The target is the molybdopterin synthase sulfur carrier subunit from Actinomycetota.

Target sequence: MPSVTVRIPAVLAQVGDGRTAIPVEAGTVGGALEALFAVLPQLRVHVFDESGGIRPHVALFHEGRTVRGVAGLAGPVAHGDVVTVLQAVSGG

Starting minibinder: PIVFSDEDLEALREYVRTAKASGSDVDLSFLFGGEHIVSLSDLEEYLDRYKDDPALREVLETMLEVLQ

The predicted pose of the binder on its target:
Amino acid sequence: MPSVTVRIPAVLAQVGDGRTAIPVEAGTVGGALEALFAVLPQLRVHVFDESGGIRPHVALFHEGRTVRGVAGLAGPVAHGDVVTVLQAVSGG
Amino acid sequence: PIVFSDEDLEALREYVRTAKASGSDVDLSFLFGGEHIVSLSDLEEYLDRYKDDPALREVLETMLEVLQ
Repeated sequence: MPSVTVRIPAVLAQVGDGRTAIPVEAGTVGGALEALFAVLPQLRVHVFDESGGIRPHVALFHEGRTVRGVAGLAGPVAHGDVVTVLQAVSGG
Repeated sequence: PIVFSDEDLEALREYVRTAKASGSDVDLSFLFGGEHIVSLSDLEEYLDRYKDDPALREVLETMLEVLQ
């Protein structure tokens, strides 16, 4: 299994264990997120909605591309890759 | 208002650098709730539209700077 790093914003790190960079082993982008949630299950609700879709103000990036939908999550990862989670809340 | 830590902004810079190097479009739609795709060609319009939102302006200016 490739070793990858999942980076999460500081606000989600506080919901988890304080780390903003979590090393996981996974073969796909979605697998990296599932490996993260296996360790820190409380983070799942902040990334995915109840239907399994990525929340609208959450972005996933991998190798300079936005990860979208089932096809994006199935994308392969390599050793040393970073999967980045960002979260934006638009003001009223 | 949107608030990004310094670490978040650096991650966003790295995303844009990598997208530029690979010729990929930059997708900023998450800043706007995913309602529509915001392309790099739209950045000048968005900078003008949101010039009074300091956090959003900083993000957009950072993206434009990286793309030069």

All structures and binding outcomes here are computed predictions, not measurements.

## Variant 1

In p.Leu12Phe/p.Tyr15Glu, both changes fall in the binder's first helix. Leu12 contacts target Phe61 and Leu86; Tyr15 lies against target Phe61, Gly64 and Arg65 and hydrogen-bonds to Thr66. Put simply, the pair is predicted to make this binder stick less tightly.

Phe12 keeps only target Leu86, while Glu15 touches target Phe61 and hydrogen-bonds to Thr84 and the Gly64 backbone. These bonds may not repay the loss of tyrosine's broad ring.

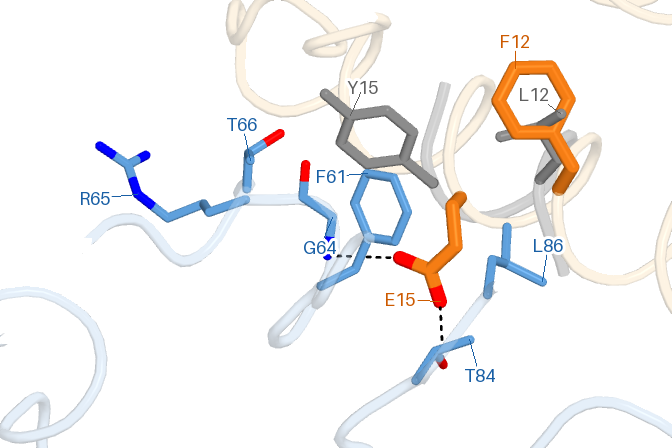
The p.Leu12Phe/p.Tyr15Glu changes, old side chains gray and new orange, with target residues including Phe61, Thr84 and Leu86 blue. Only one of the repeated predictions is pictured each time, with dashes for its possible hydrogen bonds; the discussion ignores those that don't recur across predictions.

## Variant 2

The p.Thr18Tyr/p.Phe30Lys variant replaces a helix threonine touching target Glu63 and Gly64, and a loop phenylalanine against target His57, Ala59, Leu86 and Ala88. Prediction flags it as probably far looser than the running best.

No reliable pose emerges. Lysine's charge may suit that largely nonpolar patch poorly.

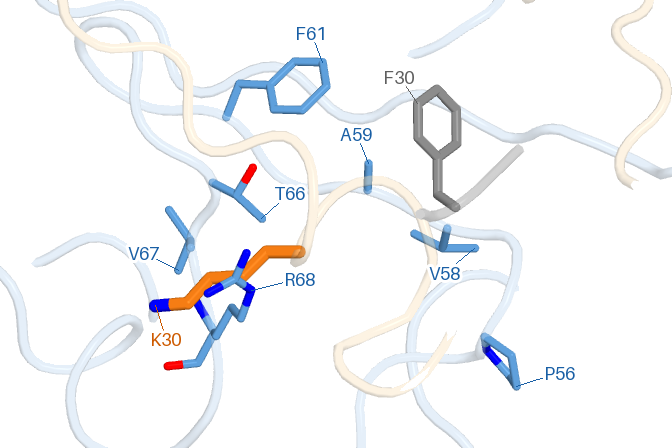
The p.Phe30Lys change, overlaid on the earlier pose near target Val58, Ala59 and Phe61.

## Variant 3

In p.Phe4Arg/p.Asp8Pro/p.Phe30Tyr, the outgoing Phe4 touches target Ala88, Asp8 touches target Pro9 and Leu86, and Phe30 covers the target's Ala59 patch. Predicted binding strength seems much lower than for the running best.

The binder's placement is uncertain. Proline could disturb its helix, but any of the changes may be responsible.

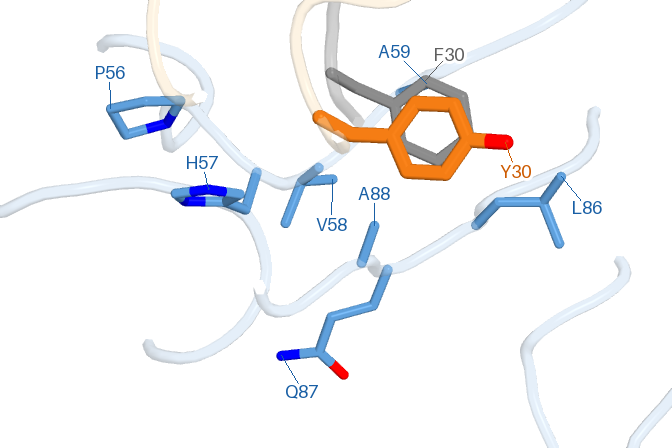
The p.Phe30Tyr change, overlaid on the earlier pose near target His57, Ala59 and Leu86.

## Variant 4

Next is p.Leu12Met/p.Ser24Thr/p.Ile37Glu. Leu12 meets target Phe61 and Leu86; among loop residues, Ser24 hydrogen-bonds to target Arg65 and Ile37 grazes target Arg68. Scoring suggests poorer predicted binding. Without a dependable pose, the cause stays open.

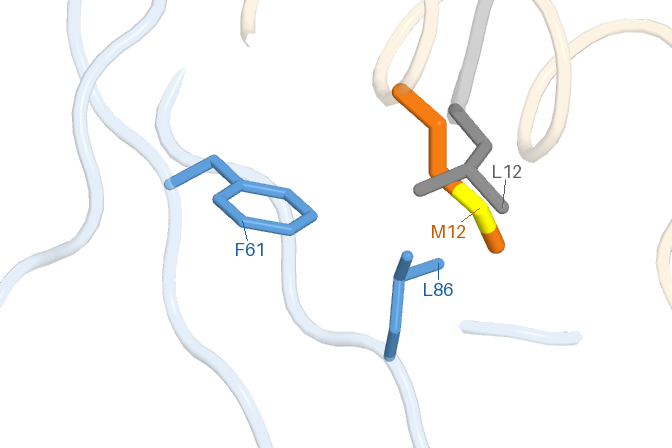
The p.Leu12Met change beside target Phe61 and Leu86.

## Variant 5

The helix changes p.Glu7Tyr/p.Ala19Gln replace a glutamate hydrogen-bonded to target Thr20 and an alanine against target Gly64. Put simply, the binder is expected to stick far less tightly.

Neither new side chain can be placed reliably. Space beside the target glycine may be limited.

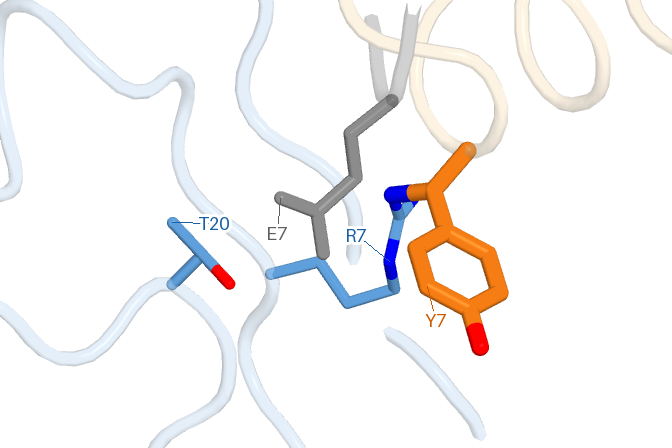
The p.Glu7Tyr change beside target Arg7 and Thr20.

## Variant 6

With p.Glu7Asp/p.Tyr15Phe/p.Ala19Leu, the contacts at stake include Glu7's hydrogen bond to target Thr20, Tyr15's to target Thr66, and Ala19's fit against target Gly64. Modelling flags this as probably much looser than the running best.

The geometry is unresolved. Losing tyrosine's hydroxyl and enlarging the alanine are both plausible costs.

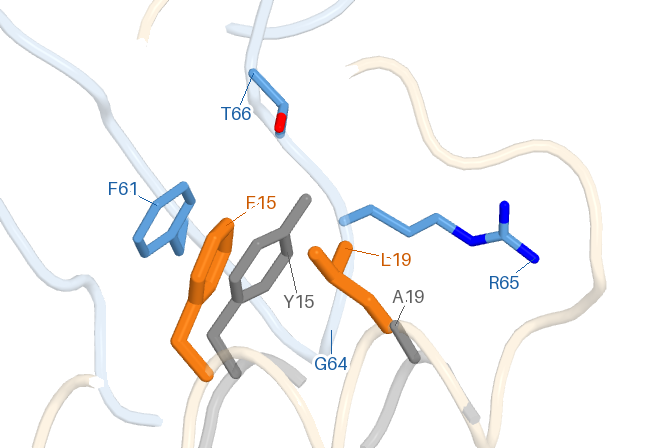
The p.Tyr15Phe/p.Ala19Leu changes, overlaid on the earlier pose near target Phe61, Gly64 and Thr66.

## Variant 7

Before p.Ala19Arg/p.Ser24His, Ala19 touches target Gly64 and Ser24 hydrogen-bonds to target Arg65. Computed binding strength seems far lower than for the running best.

No trustworthy pose results. Crowding at binder position 19 is again possible, as is repulsion from target Arg65.

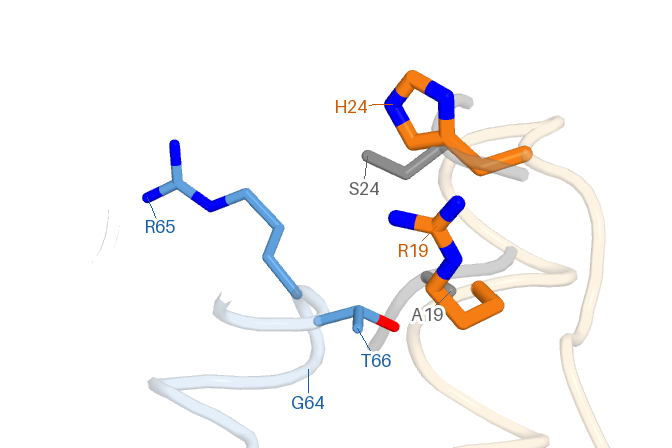
The p.Ala19Arg/p.Ser24His changes beside target Gly64, Arg65 and Thr66.

## Variant 8

In p.Ala11Val/p.Thr18Asn, both on the first helix, the outgoing Ala11 just reaches target Thr84 and Thr18 rests on target Glu63 and Gly64. Scoring suggests better predicted binding, and this becomes the running best.

Val11 sits against target Phe61 and Thr84, and Asn18 hydrogen-bonds to the target's Gly64 backbone. Target Arg7 also gains contact with binder Glu7 and a salt bridge to binder Asp8. Fuller packing and the polar contacts may both help.

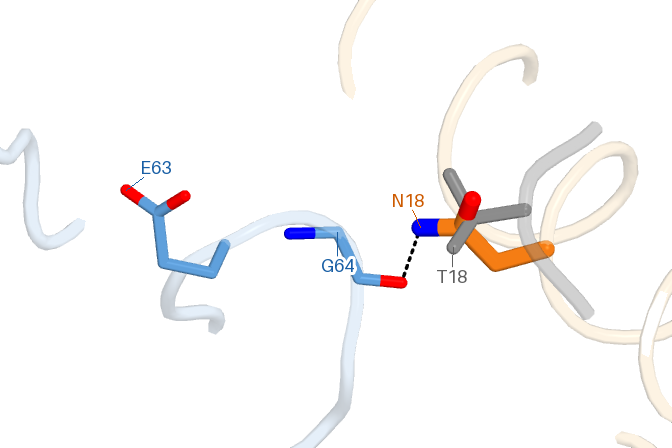
The p.Thr18Asn change beside target Glu63 and Gly64, with the old binder overlaid on the new pose.

## Variant 9

The loop changes p.Asp27Arg/p.Phe30Leu replace an aspartate salt-bridged to target Arg68 and a ring now contacting target His57, Val58, Ala59 and Ala88. Put simply, they make the modelled binder stick much less tightly.

The new contacts are uncertain, but arginine could repel target Arg68, and leucine offers less surface than a ring.

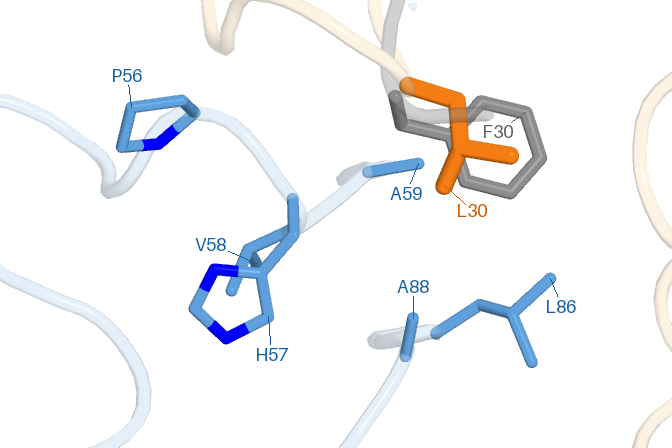
The p.Phe30Leu change near target His57, Ala59 and Ala88.

## Variant 10

The p.Val11Thr/p.Gly33Ala variant alters the valine on target Phe61 and Thr84 and a loop glycine brushing target Pro56 and His57. Prediction flags it as probably looser than the running best.

Thr11 keeps both partners, and Ala33 skims target His57. Binder Asn18 gains contact with target Arg65, while binder Asp27 loses packing against target Arg68. A hydroxyl may suit the target's Phe61 ring less than a methyl does, or the loop may need glycine's flexibility.

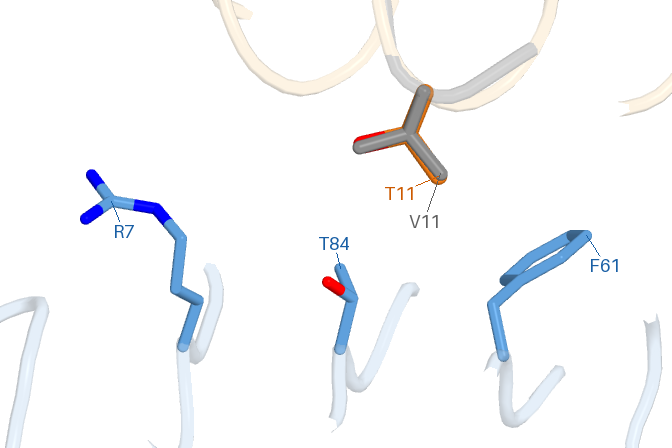
The p.Val11Thr change beside target Arg7, Phe61 and Thr84.

## Variant 11

Consider p.Leu12Ile/p.Glu14Lys/p.Phe30Trp. Leu12 touches target Phe61 and Leu86, Glu14 touches target Gly64, and Phe30 covers the target's Ala59 patch, its backbone hydrogen-bonded to target His57. Predicted binding strength seems higher than for the running best, so all three changes carry forward.

Ile12 keeps only target Leu86, and Lys14 adds a salt bridge to target Glu63. Trp30 loses the hydrogen bond but spans target His57, Ala59, Leu86, Gln87 and Ala88. Complementary charge and a broader ring are likely contributors, though neither is tested alone.

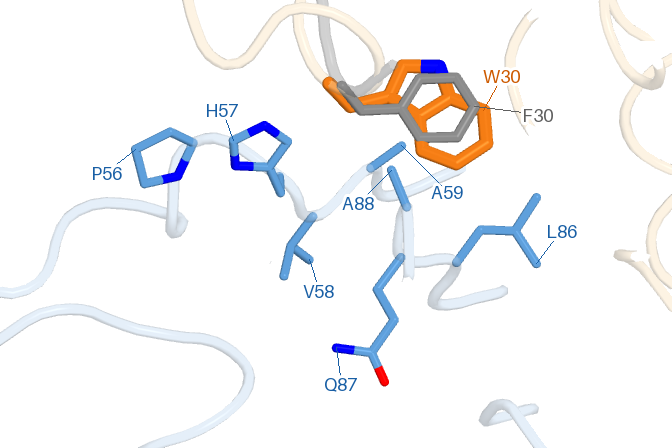
The p.Phe30Trp change near target Ala59, Leu86, Gln87 and Ala88.

## Variant 12

The helix changes p.Asp8Ser/p.Ser22Asp replace an aspartate against target Leu86 and a serine with no consistent partner. Scoring suggests better predicted binding, making this the running best.

Ser8 still meets target Leu86, and Asp22 forms a salt bridge with target Arg65. Binder Asn18 also reaches that arginine, while binder Tyr15 leaves target Gly64. In effect, a negative charge moves from a nonpolar neighbor to a positive one, which may explain the gain.

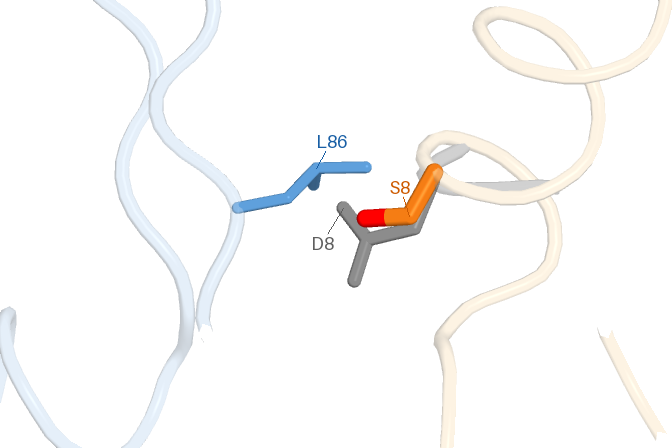
The p.Asp8Ser change beside target Leu86.

## Variant 13

In p.Phe4His/p.Glu7Met, the outgoing loop residue Phe4 grazes target Gln87, and Glu7 now has a salt bridge to target Arg7. Put simply, the binder is predicted to stick far less tightly.

His4 touches target Val89, and Met7 lies against target Arg7 and Thr84. This packing probably cannot replace the charge pair.

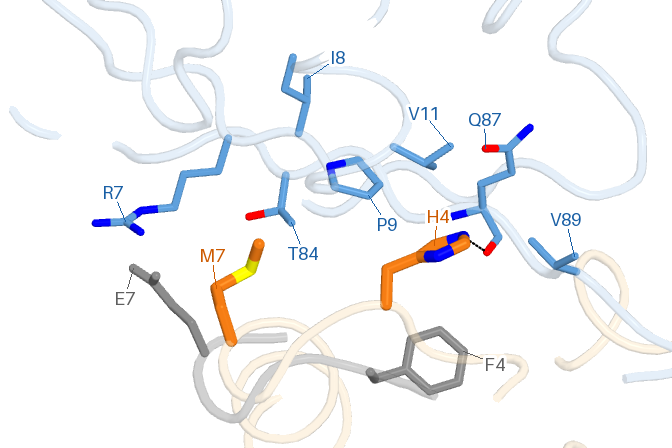
The p.Phe4His/p.Glu7Met changes near target Arg7, Thr84 and Val89.

## Variant 14

Before p.Tyr15Phe/p.Gly33Ser, Tyr15 rests on target Phe61 and Thr66, and Gly33 skims target Pro56 and His57. Modelling flags the pair as probably far looser than the running best.

No pose is dependable. Earlier losses involving these positions hint that the hydroxyl, the glycine or both matter.

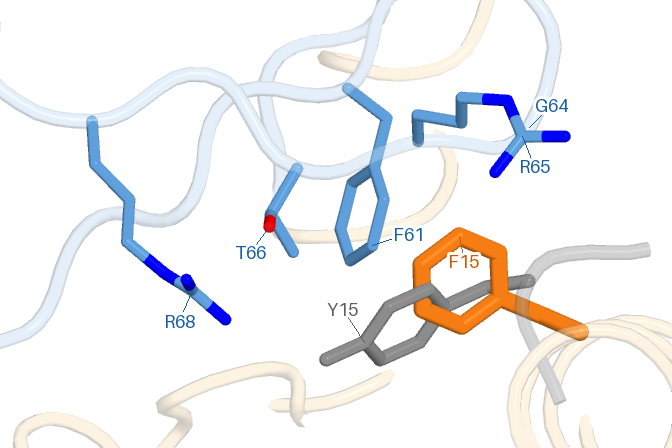
The p.Tyr15Phe change, overlaid on the earlier pose near target Phe61 and Thr66.

## Variant 15

The p.Phe4Val/p.Ser29Gly variant replaces loop residues that only brush target Gln87 and Pro56, respectively. Computed binding strength seems much lower than for the running best.

Val4 has no lasting contact, and Gly29 still grazes target Pro56. These contacts do not explain so large a loss.

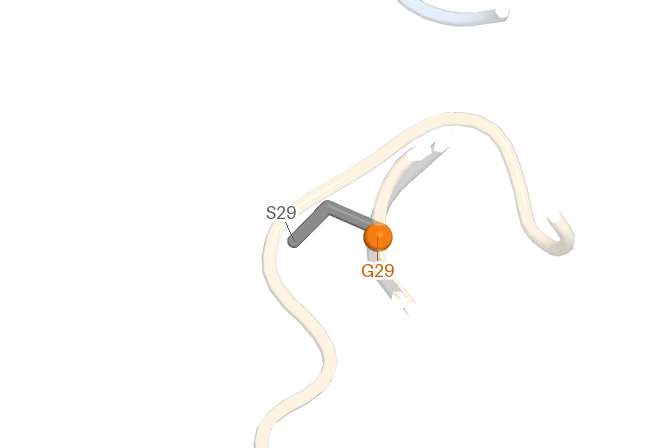
The p.Ser29Gly change, with no target residue near enough to draw.

## Variant 16

In p.Ser29Arg/p.Leu31Phe, the outgoing loop residues lightly touch target Pro56 and Ala88, respectively. Scoring suggests far poorer predicted binding.

Phe31 settles against target Ala88, but Arg29 lies near target Arg68. Repulsion plausibly outweighs the added packing.

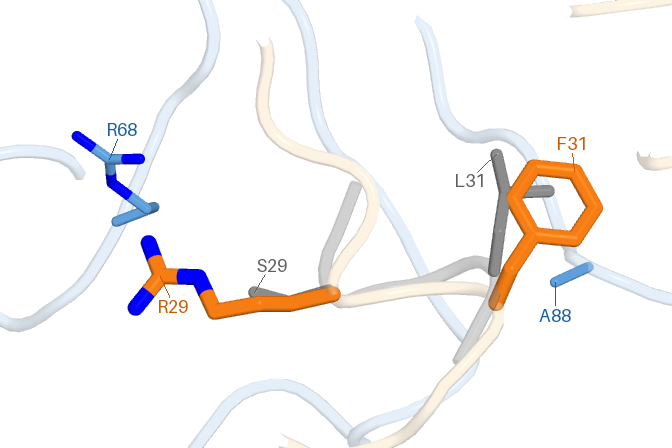
The p.Ser29Arg/p.Leu31Phe changes beside target Arg68 and Ala88.

## What the predictions favor

The overall best is variant 12, predicted to bind far better than the start. It carries p.Asp8Ser/p.Ala11Val/p.Leu12Ile/p.Glu14Lys/p.Thr18Asn/p.Ser22Asp/p.Phe30Trp, and its interface is modelled with confidence.

Final sequence: PIVFSDESLEVIRKYVRNAKADGSDVDLSWLFGGEHIVSLSDLEEYLDRYKDDPALREVLETMLEVLQ

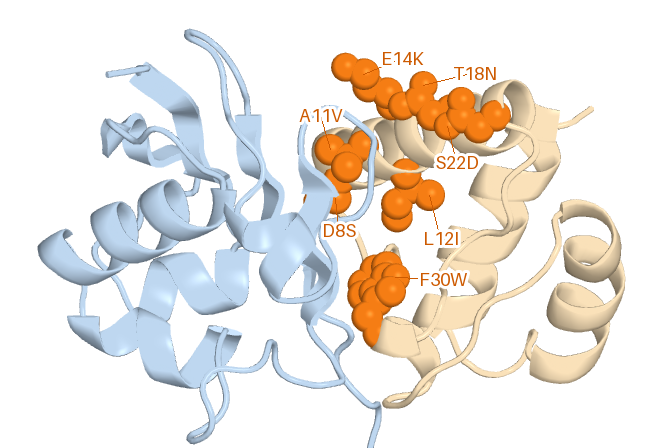
The final complex, target pale blue and binder pale orange, with side chains that differ from the start as orange spheres.

The predictions favor covering target Phe61 and Leu86 with a helix bearing small Ser8, branched nonpolar Val11 and Ile12, and aromatic Tyr15. A broad loop ring, Trp30, extends the cover to target Ala59 and Ala88. Around this core they favor complementary polar partners: binder Glu7, Asp22 and Asp27 for target Arg7, Arg65 and Arg68, respectively, binder Lys14 for target Glu63, and binder Asn18 for the target's Gly64 backbone.

Because changes always come in groups, each single preference is an inference. On the binder, the predictions argue against positive charge at 27 or 29, bulk at 19, a nonaromatic residue at 30, and replacing Phe4, Glu7, Tyr15 or Gly33.